Mutations in an antibody Fv against a bacterial DUF3247 protein

The target is a bacterial DUF3247 domain-containing protein, possibly just one domain of it, with this sequence: MDNVTAYAALVREMDALRQAPAQALLARVDGPAQVCVLERDDGPLELEIHVRWHDAGRTALRLEGHARGGSTWSHEHLQETLVLPLKDLK

The site combines helical patches around target Leu26 and Leu86, strand residues Arg52, Trp53 and Arg62, and loops carrying Asp30 and Arg58. The binder is an antibody Fv that starts as: VH: QVQLVQSGAEVKKPGASVKVSCKGSGYNIAYYFTHWVRQAPGQRLEWIGEILAVYDFSKYNQKFKGRVTLTVDISASTAYMELSSLRSEDTAVYYCARLFTDNGKEIWGQGTLVTVSS VL: DVVMTQSPLSLPVTPGEPASISCRSSQSLLRPGSPEKLNWYLQKPGQSPQLLIYGVSNRASGVPDRFSGSGSGTDFTLKISRVEAEDVGVYYCMQGLYSPLTFGQGTKVEIK

The two are predicted to dock like this:
Amino acid sequence: MDNVTAYAALVREMDALRQAPAQALLARVDGPAQVCVLERDDGPLELEIHVRWHDAGRTALRLEGHARGGSTWSHEHLQETLVLPLKDLK
Amino acid sequence: QVQLVQSGAEVKKPGASVKVSCKGSGYNIAYYFTHWVRQAPGQRLEWIGEILAVYDFSKYNQKFKGRVTLTVDISASTAYMELSSLRSEDTAVYYCARLFTDNGKEIWGQGTLVTVSS
Amino acid sequence: DVVMTQSPLSLPVTPGEPASISCRSSQSLLRPGSPEKLNWYLQKPGQSPQLLIYGVSNRASGVPDRFSGSGSGTDFTLKISRVEAEDVGVYYCMQGLYSPLTFGQGTKVEIK
Repeated sequence: MDNVTAYAALVREMDALRQAPAQALLARVDGPAQVCVLERDDGPLELEIHVRWHDAGRTALRLEGHARGGSTWSHEHLQETLVLPLKDLK
Repeated sequence: QVQLVQSGAEVKKPGASVKVSCKGSGYNIAYYFTHWVRQAPGQRLEWIGEILAVYDFSKYNQKFKGRVTLTVDISASTAYMELSSLRSEDTAVYYCARLFTDNGKEIWGQGTLVTVSS
Repeated sequence: DVVMTQSPLSLPVTPGEPASISCRSSQSLLRPGSPEKLNWYLQKPGQSPQLLIYGVSNRASGVPDRFSGSGSGTDFTLKISRVEAEDVGVYYCMQGLYSPLTFGQGTKVEIK
């Protein structure tokens, strides 16, 4: 339940970022991560999303998402990656 | 052959503006970052900014905030750097370059000397 | 801004002799999931800079194998195994990770 909800929240935020205009994504490359904290029944869920160059030739961006939460019965760290070719940006 | 060819030397007075051109050939300039770098006499290289024309994206060194404008005329395959409110410390050689290639093959223009003197 | 500091600033060499140039960054260029963006350039007298090494250790196209790069984090080294007369000029390191891109002061390599 909590892992499903945590992963769904991470994917939702990453998909929203994927839909952003190309200028907004390019401005974030190798900058500070987007950090969002969500309240949950078993404690806060921290989402952290990085925008980085995927390759040395700078032909694609890489979104790297992390979801971290602590609870009395589990310690969660979920990851997700999305590669966005420059030709496919909005 | 992929090339970047820059406009000729300029002599300017303080307070004026200069616009340096950089014509790219052998590739589509719209789809690659064009970087601008300068070097004052006897000094280190200094990054000015970058432009990616296809997305109308520019990023500038904050040192030049408000004084520099980068543009690209895609149909002429030419990048431009305009620097305004010139000072004597802006005397430098200005380079355009295509940096960060996937095979380590960078292209640099030949440089444009801009001299600012009264 | 990330400050790049080179050592030495002047390096007289005898042809055939090895040479070594140090570059230090004011903050780590190591980022999980990202390649380190540390490049080395040579500017020969009267010429534009030319790329020698990218990504710490990768030789650019056409660069002789006597040039090699190494290092990680904040400390990086360019080595020339046997200096030739054509290698004279000013060597710069550059970091490409943080905006603005920044260069070292340069190391002038010249024949004794």

Binder residues are marked HC or LC for the heavy or light chain, numbered sequentially along each. Every structure here is predicted, and every binding outcome is inferred from those models without any measurement. Each step mutates the parent sequence, meaning the best design so far.

Step 1 changes HC Phe100 to Tyr in CDR-H3, where the Phe ring rests against target Arg58. The mutation makes for a far worse predicted binder. The model cannot place the Fv reliably, so there are no new contacts to interpret. Tyr adds only a hydroxyl, which suggests there is little room or no polar partner at the ring's tip.

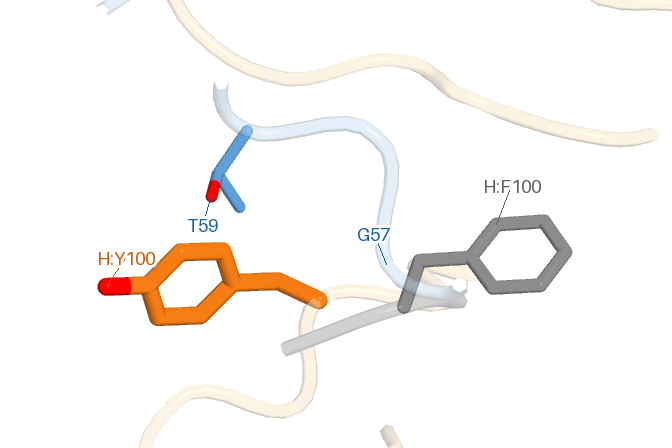
HC Phe100 to Tyr near target Gly57 and Thr59, with the parent overlaid on the new pose, the old side chain gray, the new one orange and target residues blue. In every panel, a dashed line is a polar contact in that particular model; only those that persist from model to model count as bonds in the text.

Step 2 takes LC Ser34 to Gly in CDR-L1. The serine only grazes target Asp30, Arg52 and Arg62. Predicted affinity drops sharply relative to the parent sequence, and no dependable pose emerges. Such light contacts hardly explain the loss; the extra backbone freedom of glycine may unsettle the loop.

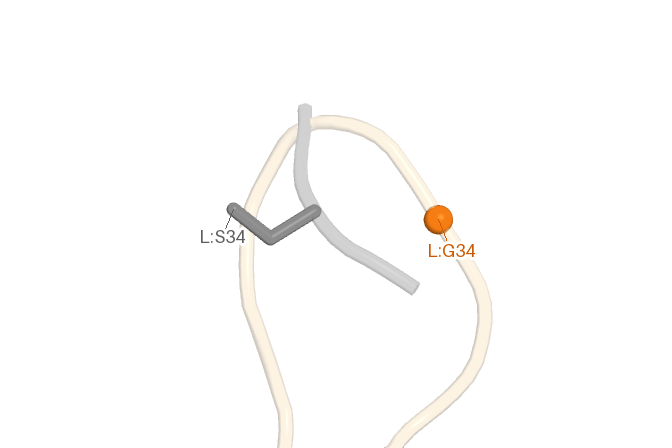
LC Ser34 to Gly, with the parent overlaid on the new pose and no target residue near enough to draw.

Step 3 changes LC Leu97 to Arg in CDR-L3, where the leucine leans on target Asp30. Modelled binding deteriorates badly, and the docking becomes uncertain. Arg beside Asp could in principle form a salt bridge, but this spot may need the compact shape of Leu more than a complementary charge.

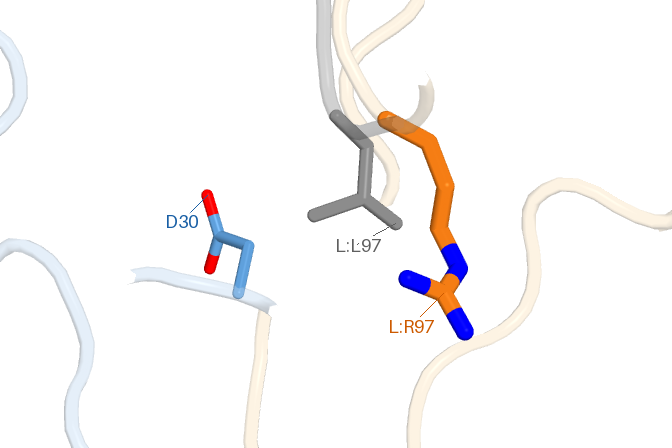
LC Leu97 to Arg, shown with target Asp30.

Step 4 changes HC Asp102 to Asn in CDR-H3. The aspartate just brushes target Gly57. Against this target, the mutation makes for a better predicted binder and joins the parent sequence. Asn hydrogen bonds to target Asp55 and to the backbone of Ala56 and Gly57, while packing against Asp55 and Gly57. The likely reason is that a neutral amide of similar size removes repulsion from target Asp55 and supplies a hydrogen bond donor, which the carboxylate lacks.

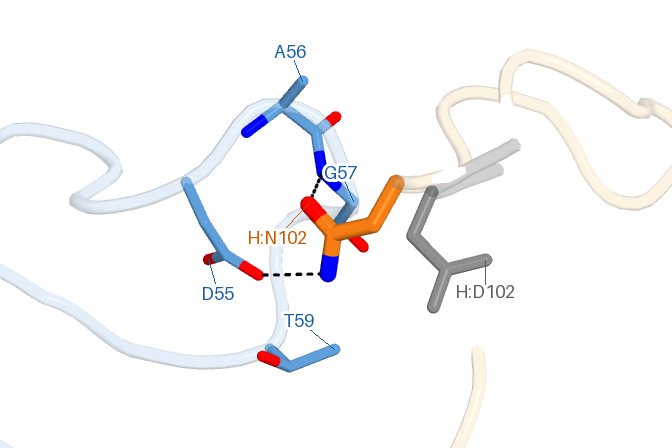
HC Asp102 to Asn, shown with target Asp55, Ala56, Gly57 and Thr59.

Step 5 combines HC Tyr55 to Leu with HC Phe100 to Leu. The tyrosine, in CDR-H2, nestles against target Ala22, Leu26, Leu86 and Leu89. It also hydrogen bonds to the backbone of those last two and, through its own backbone, to target Gln23. The phenylalanine lies on target Arg58. The variant's computed affinity falls far below that of the parent sequence, with no trustworthy pose. Leu stays hydrophobic but probably cannot replace a broad aromatic face, although this pair does not separate the two effects.

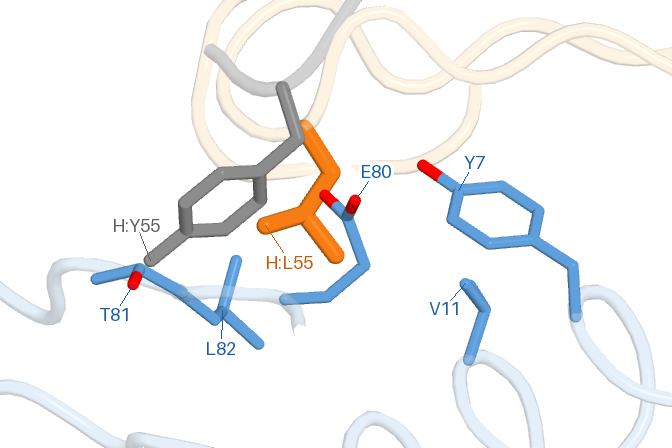
HC Tyr55 to Leu, with the parent overlaid on the new pose, near target Tyr7, Val11 and Leu82.

Step 6 changes HC Phe100 to Pro, replacing the ring that meets target Arg58. Predicted binding deteriorates severely, and the complex has no clear arrangement. Proline offers no flat surface for arginine to lie against, and it may also distort the CDR-H3 backbone.

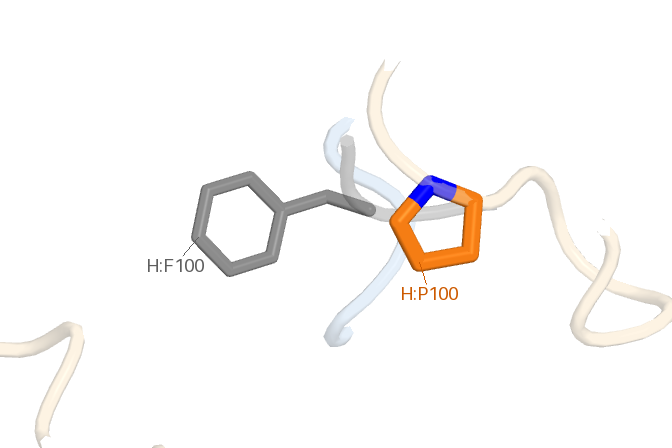
HC Phe100 to Pro, with the parent overlaid on the new pose and no target residue within drawing range.

Step 7 takes LC Gly96 to Phe in CDR-L3, where the glycine backbone hydrogen bonds to target Arg58. This makes for a much worse binder in the model, with no reliable placement. A backbone contact can still depend on residue size, and a bulky ring here plausibly crowds the arginine or reshapes the loop.

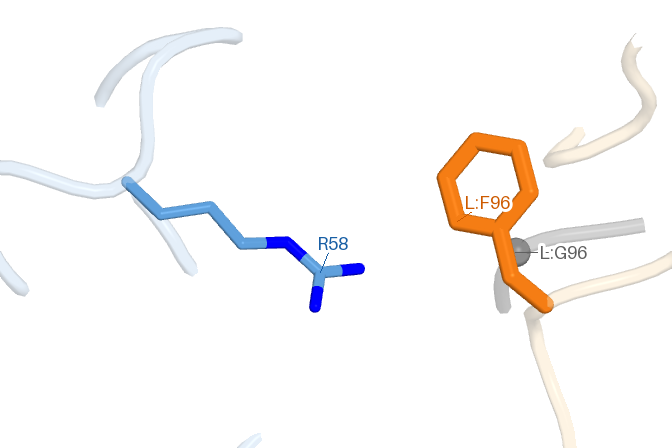
LC Gly96 to Phe, shown with target Arg58.

Step 8 changes HC Tyr55 to Thr, at the position facing target Ala22, Leu26, Leu86 and Leu89. Expected affinity decreases steeply relative to the parent sequence, and the pose is unresolved. Thr has a hydroxyl too, but is probably too short to cover the leucines or reach the target backbone.

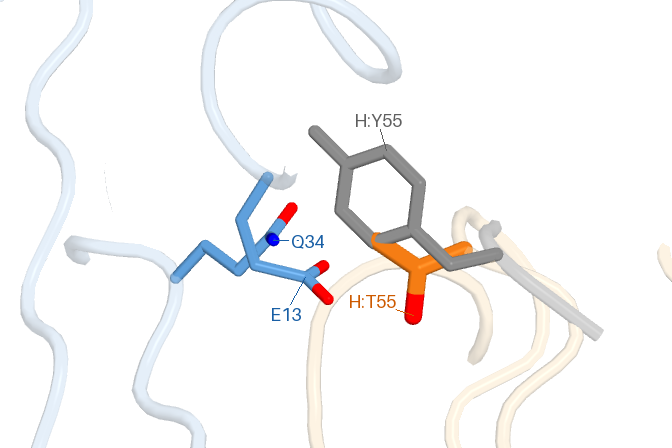
HC Tyr55 to Thr, with the parent overlaid on the new pose, near target Glu13 and Gln34.

Step 9 repeats HC Phe100 to Tyr, now with HC Asn102 present and the Phe still against target Arg58. Computed binding deteriorates greatly, again without a credible pose. The hydrogen bonds from nearby HC Asn102 apparently cannot offset the added hydroxyl.

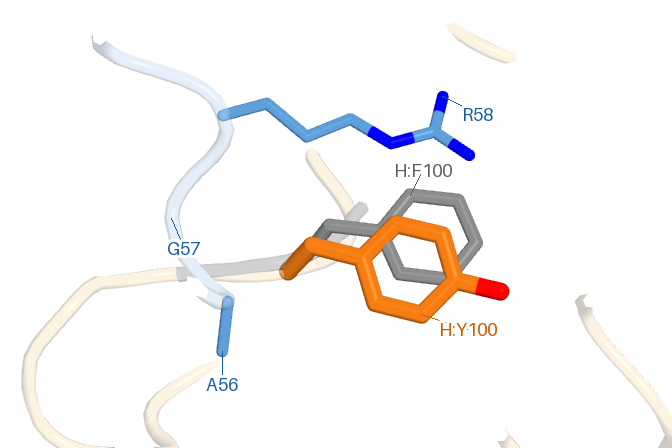
HC Phe100 to Tyr, shown with target Ala56, Gly57 and Arg58.

Step 10 changes HC Tyr31 to Asp in CDR-H1, where the tyrosine has no persistent target contact. The mutation makes for a better predicted binder and is carried forward with HC Asn102. Asp makes no lasting contact either, so contacts do not explain the gain. Longer-range attraction to target Lys87 is one possibility.

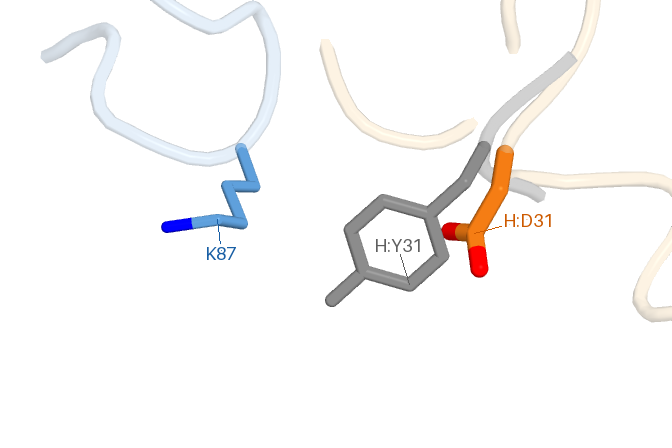
HC Tyr31 to Asp, shown with target Lys87.

Step 11 takes HC Tyr55 to Ile, replacing the ring that sits among the target's leucines and bonds to their backbone. Predicted affinity is far lower than for the parent sequence, and the Fv finds no settled position. Hydrophobicity alone seems insufficient, since Ile lacks the reach, flat face and hydroxyl of Tyr.

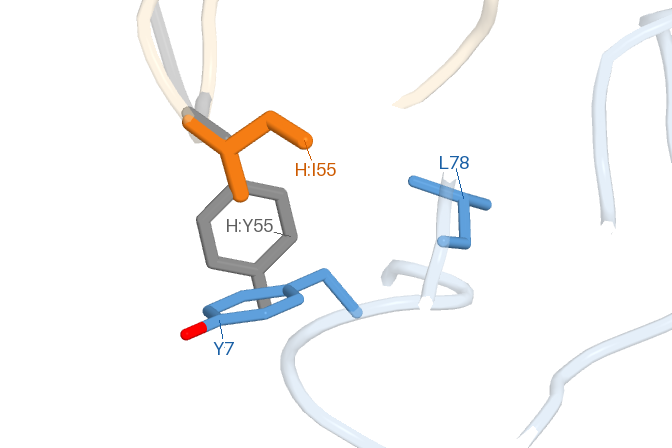
HC Tyr55 to Ile, with the parent overlaid on the new pose, near target Tyr7 and Leu78.

Step 12 changes HC Phe33 to Arg in CDR-H1, where the Phe packs against target Trp53. Modelled binding deteriorates sharply, leaving no dependable interface. Arg can stack on tryptophan in other settings, but here it probably trades a good aromatic contact for a charge that is costly to bury.

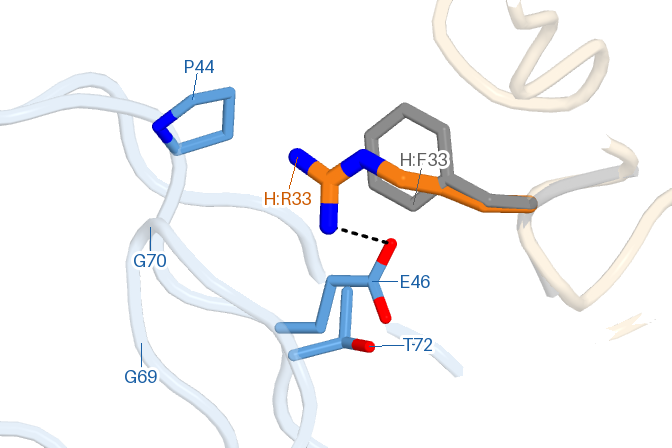
HC Phe33 to Arg, with the parent overlaid on the new pose, near target Pro44, Glu46 and Thr72.

Step 13 pairs HC Tyr55 to Asp with HC Asn102 to Arg. The tyrosine covers the target's leucine patch, and the asparagine holds target Asp55 through Gly57. Together the mutations make for a far worse predicted binder whose placement is uncertain. Asp would put charge on a nonpolar surface, and Arg may be too long for the loop's hydrogen bonds, but neither can be blamed individually.

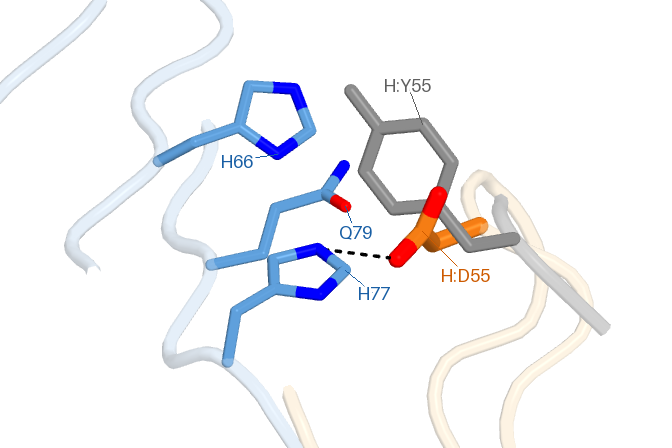
HC Tyr55 to Asp, with the parent overlaid on the new pose, near target His66, His77 and Gln79.

Step 14 combines HC Tyr55 to Ile, at the same leucine patch, with LC Pro32 to Tyr, where the proline backbone hydrogen bonds to target Arg52. Computed affinity decreases greatly relative to the parent sequence, with no convincing pose. The Ile mutation does this alone in step 11, so the pair says little about LC Pro32.

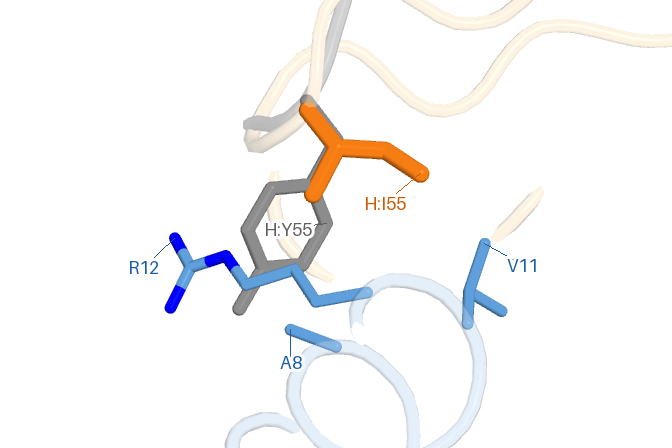
HC Tyr55 to Ile, with the parent overlaid on the new pose, near target Ala8, Val11 and Arg12.

Step 15 changes LC Arg31 to Thr and LC Gly33 to Glu in CDR-L1. The arginine lies against target Asp30 and hydrogen bonds to its backbone, while the glycine backbone bonds to target Arg62. Predicted binding deteriorates. Thr makes no consistent contact, and Glu packs against target Arg62 without the backbone hydrogen bond or a salt bridge. The new packing apparently does not repay the losses, though each mutation's share is unknown.

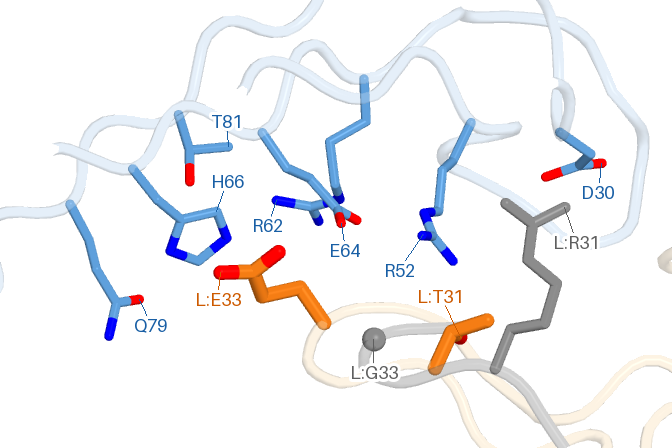
LC Arg31 to Thr and LC Gly33 to Glu, with target residues including Asp30, Arg52 and Arg62.

Step 16 takes HC Asp56 to Ser in CDR-H2, where the aspartate's backbone hydrogen bonds to target Gln23. This makes for an essentially unchanged binder in the prediction, and the parent sequence keeps Asp. Ser preserves the bond, which likely explains the tolerance, since the bond needs no particular side chain. Elsewhere, LC Arg31 stops packing against target Asp30.

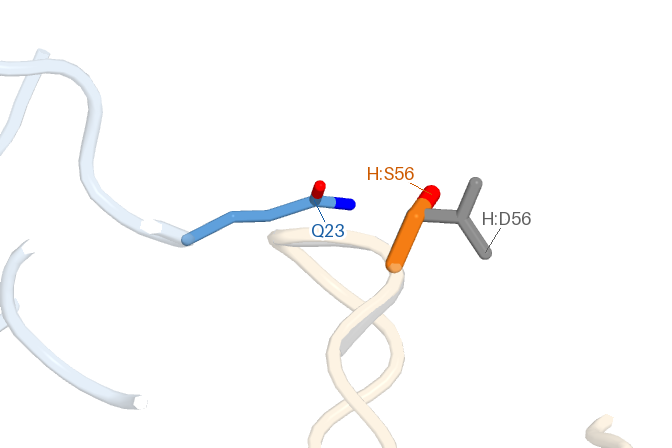
HC Asp56 to Ser, shown with target Gln23.

Step 17 combines HC Val54 to Leu in CDR-H2 with LC Ala60 to Val in CDR-L2. Neither original residue keeps contact with the target. Predicted affinity increases relative to the parent sequence, and both mutations are kept. HC Leu54 grazes target Lys87, while LC Val60 has no regular contact. Meanwhile HC Leu52 gains packing against target Leu86, and HC Tyr55 gains a hydrogen bond to the backbone of target Lys87. This suggests that CDR-H2 seats better, but neither mutation is tested alone.

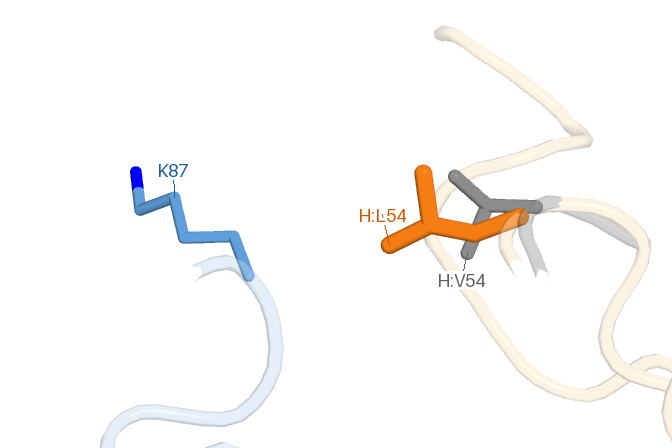
HC Val54 to Leu, shown with target Lys87.

The best design overall carries HC Tyr31 to Asp, HC Val54 to Leu, HC Asp102 to Asn and LC Ala60 to Val. It is predicted to bind far better than the start, with moderate confidence in its modelled interface. Its sequence is: VH: QVQLVQSGAEVKKPGASVKVSCKGSGYNIADYFTHWVRQAPGQRLEWIGEILALYDFSKYNQKFKGRVTLTVDISASTAYMELSSLRSEDTAVYYCARLFTNNGKEIWGQGTLVTVSS VL: DVVMTQSPLSLPVTPGEPASISCRSSQSLLRPGSPEKLNWYLQKPGQSPQLLIYGVSNRVSGVPDRFSGSGSGTDFTLKISRVEAEDVGVYYCMQGLYSPLTFGQGTKVEIK

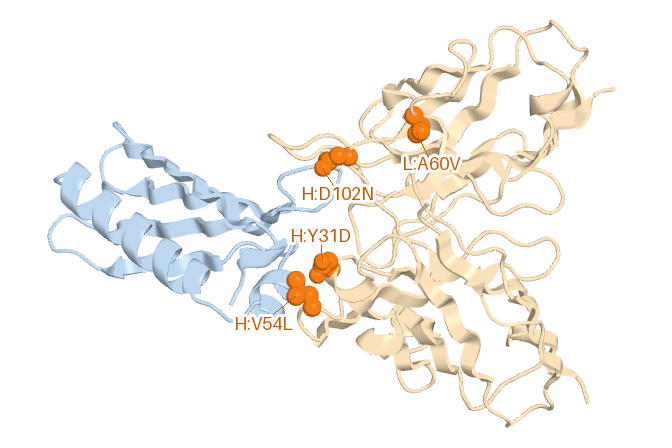
The whole final complex, with the target pale blue, the binder pale orange and side chains that differ from the start as orange spheres.

For this target, the predictions favor aromatic anchors on the heavy chain: HC Tyr55 on the leucine patch with hydrogen bonds to the adjoining backbone, HC Phe33 on target Trp53, and HC Phe100 on target Arg58. HC Leu52 and HC Phe57 extend the nonpolar contact, though neither is varied here. The loop at target Asp55 suits a neutral hydrogen bond donor, as in HC Asn102. Outside the main contacts, the models also favor HC Asp31 and the pairing of HC Leu54 with LC Val60, while HC position 56 accepts Asp or Ser.

On the light chain, the predictions favor keeping LC Gly96 small beside target Arg58, LC Leu97 against target Asp30, and CDR-L1 intact, including the lightly contacting LC Ser34. They argue against smaller nonaromatic residues at HC position 55, Tyr or Pro at HC position 100, and Arg in place of the nonpolar HC Phe33 or LC Leu97, even where an opposite charge lies close by.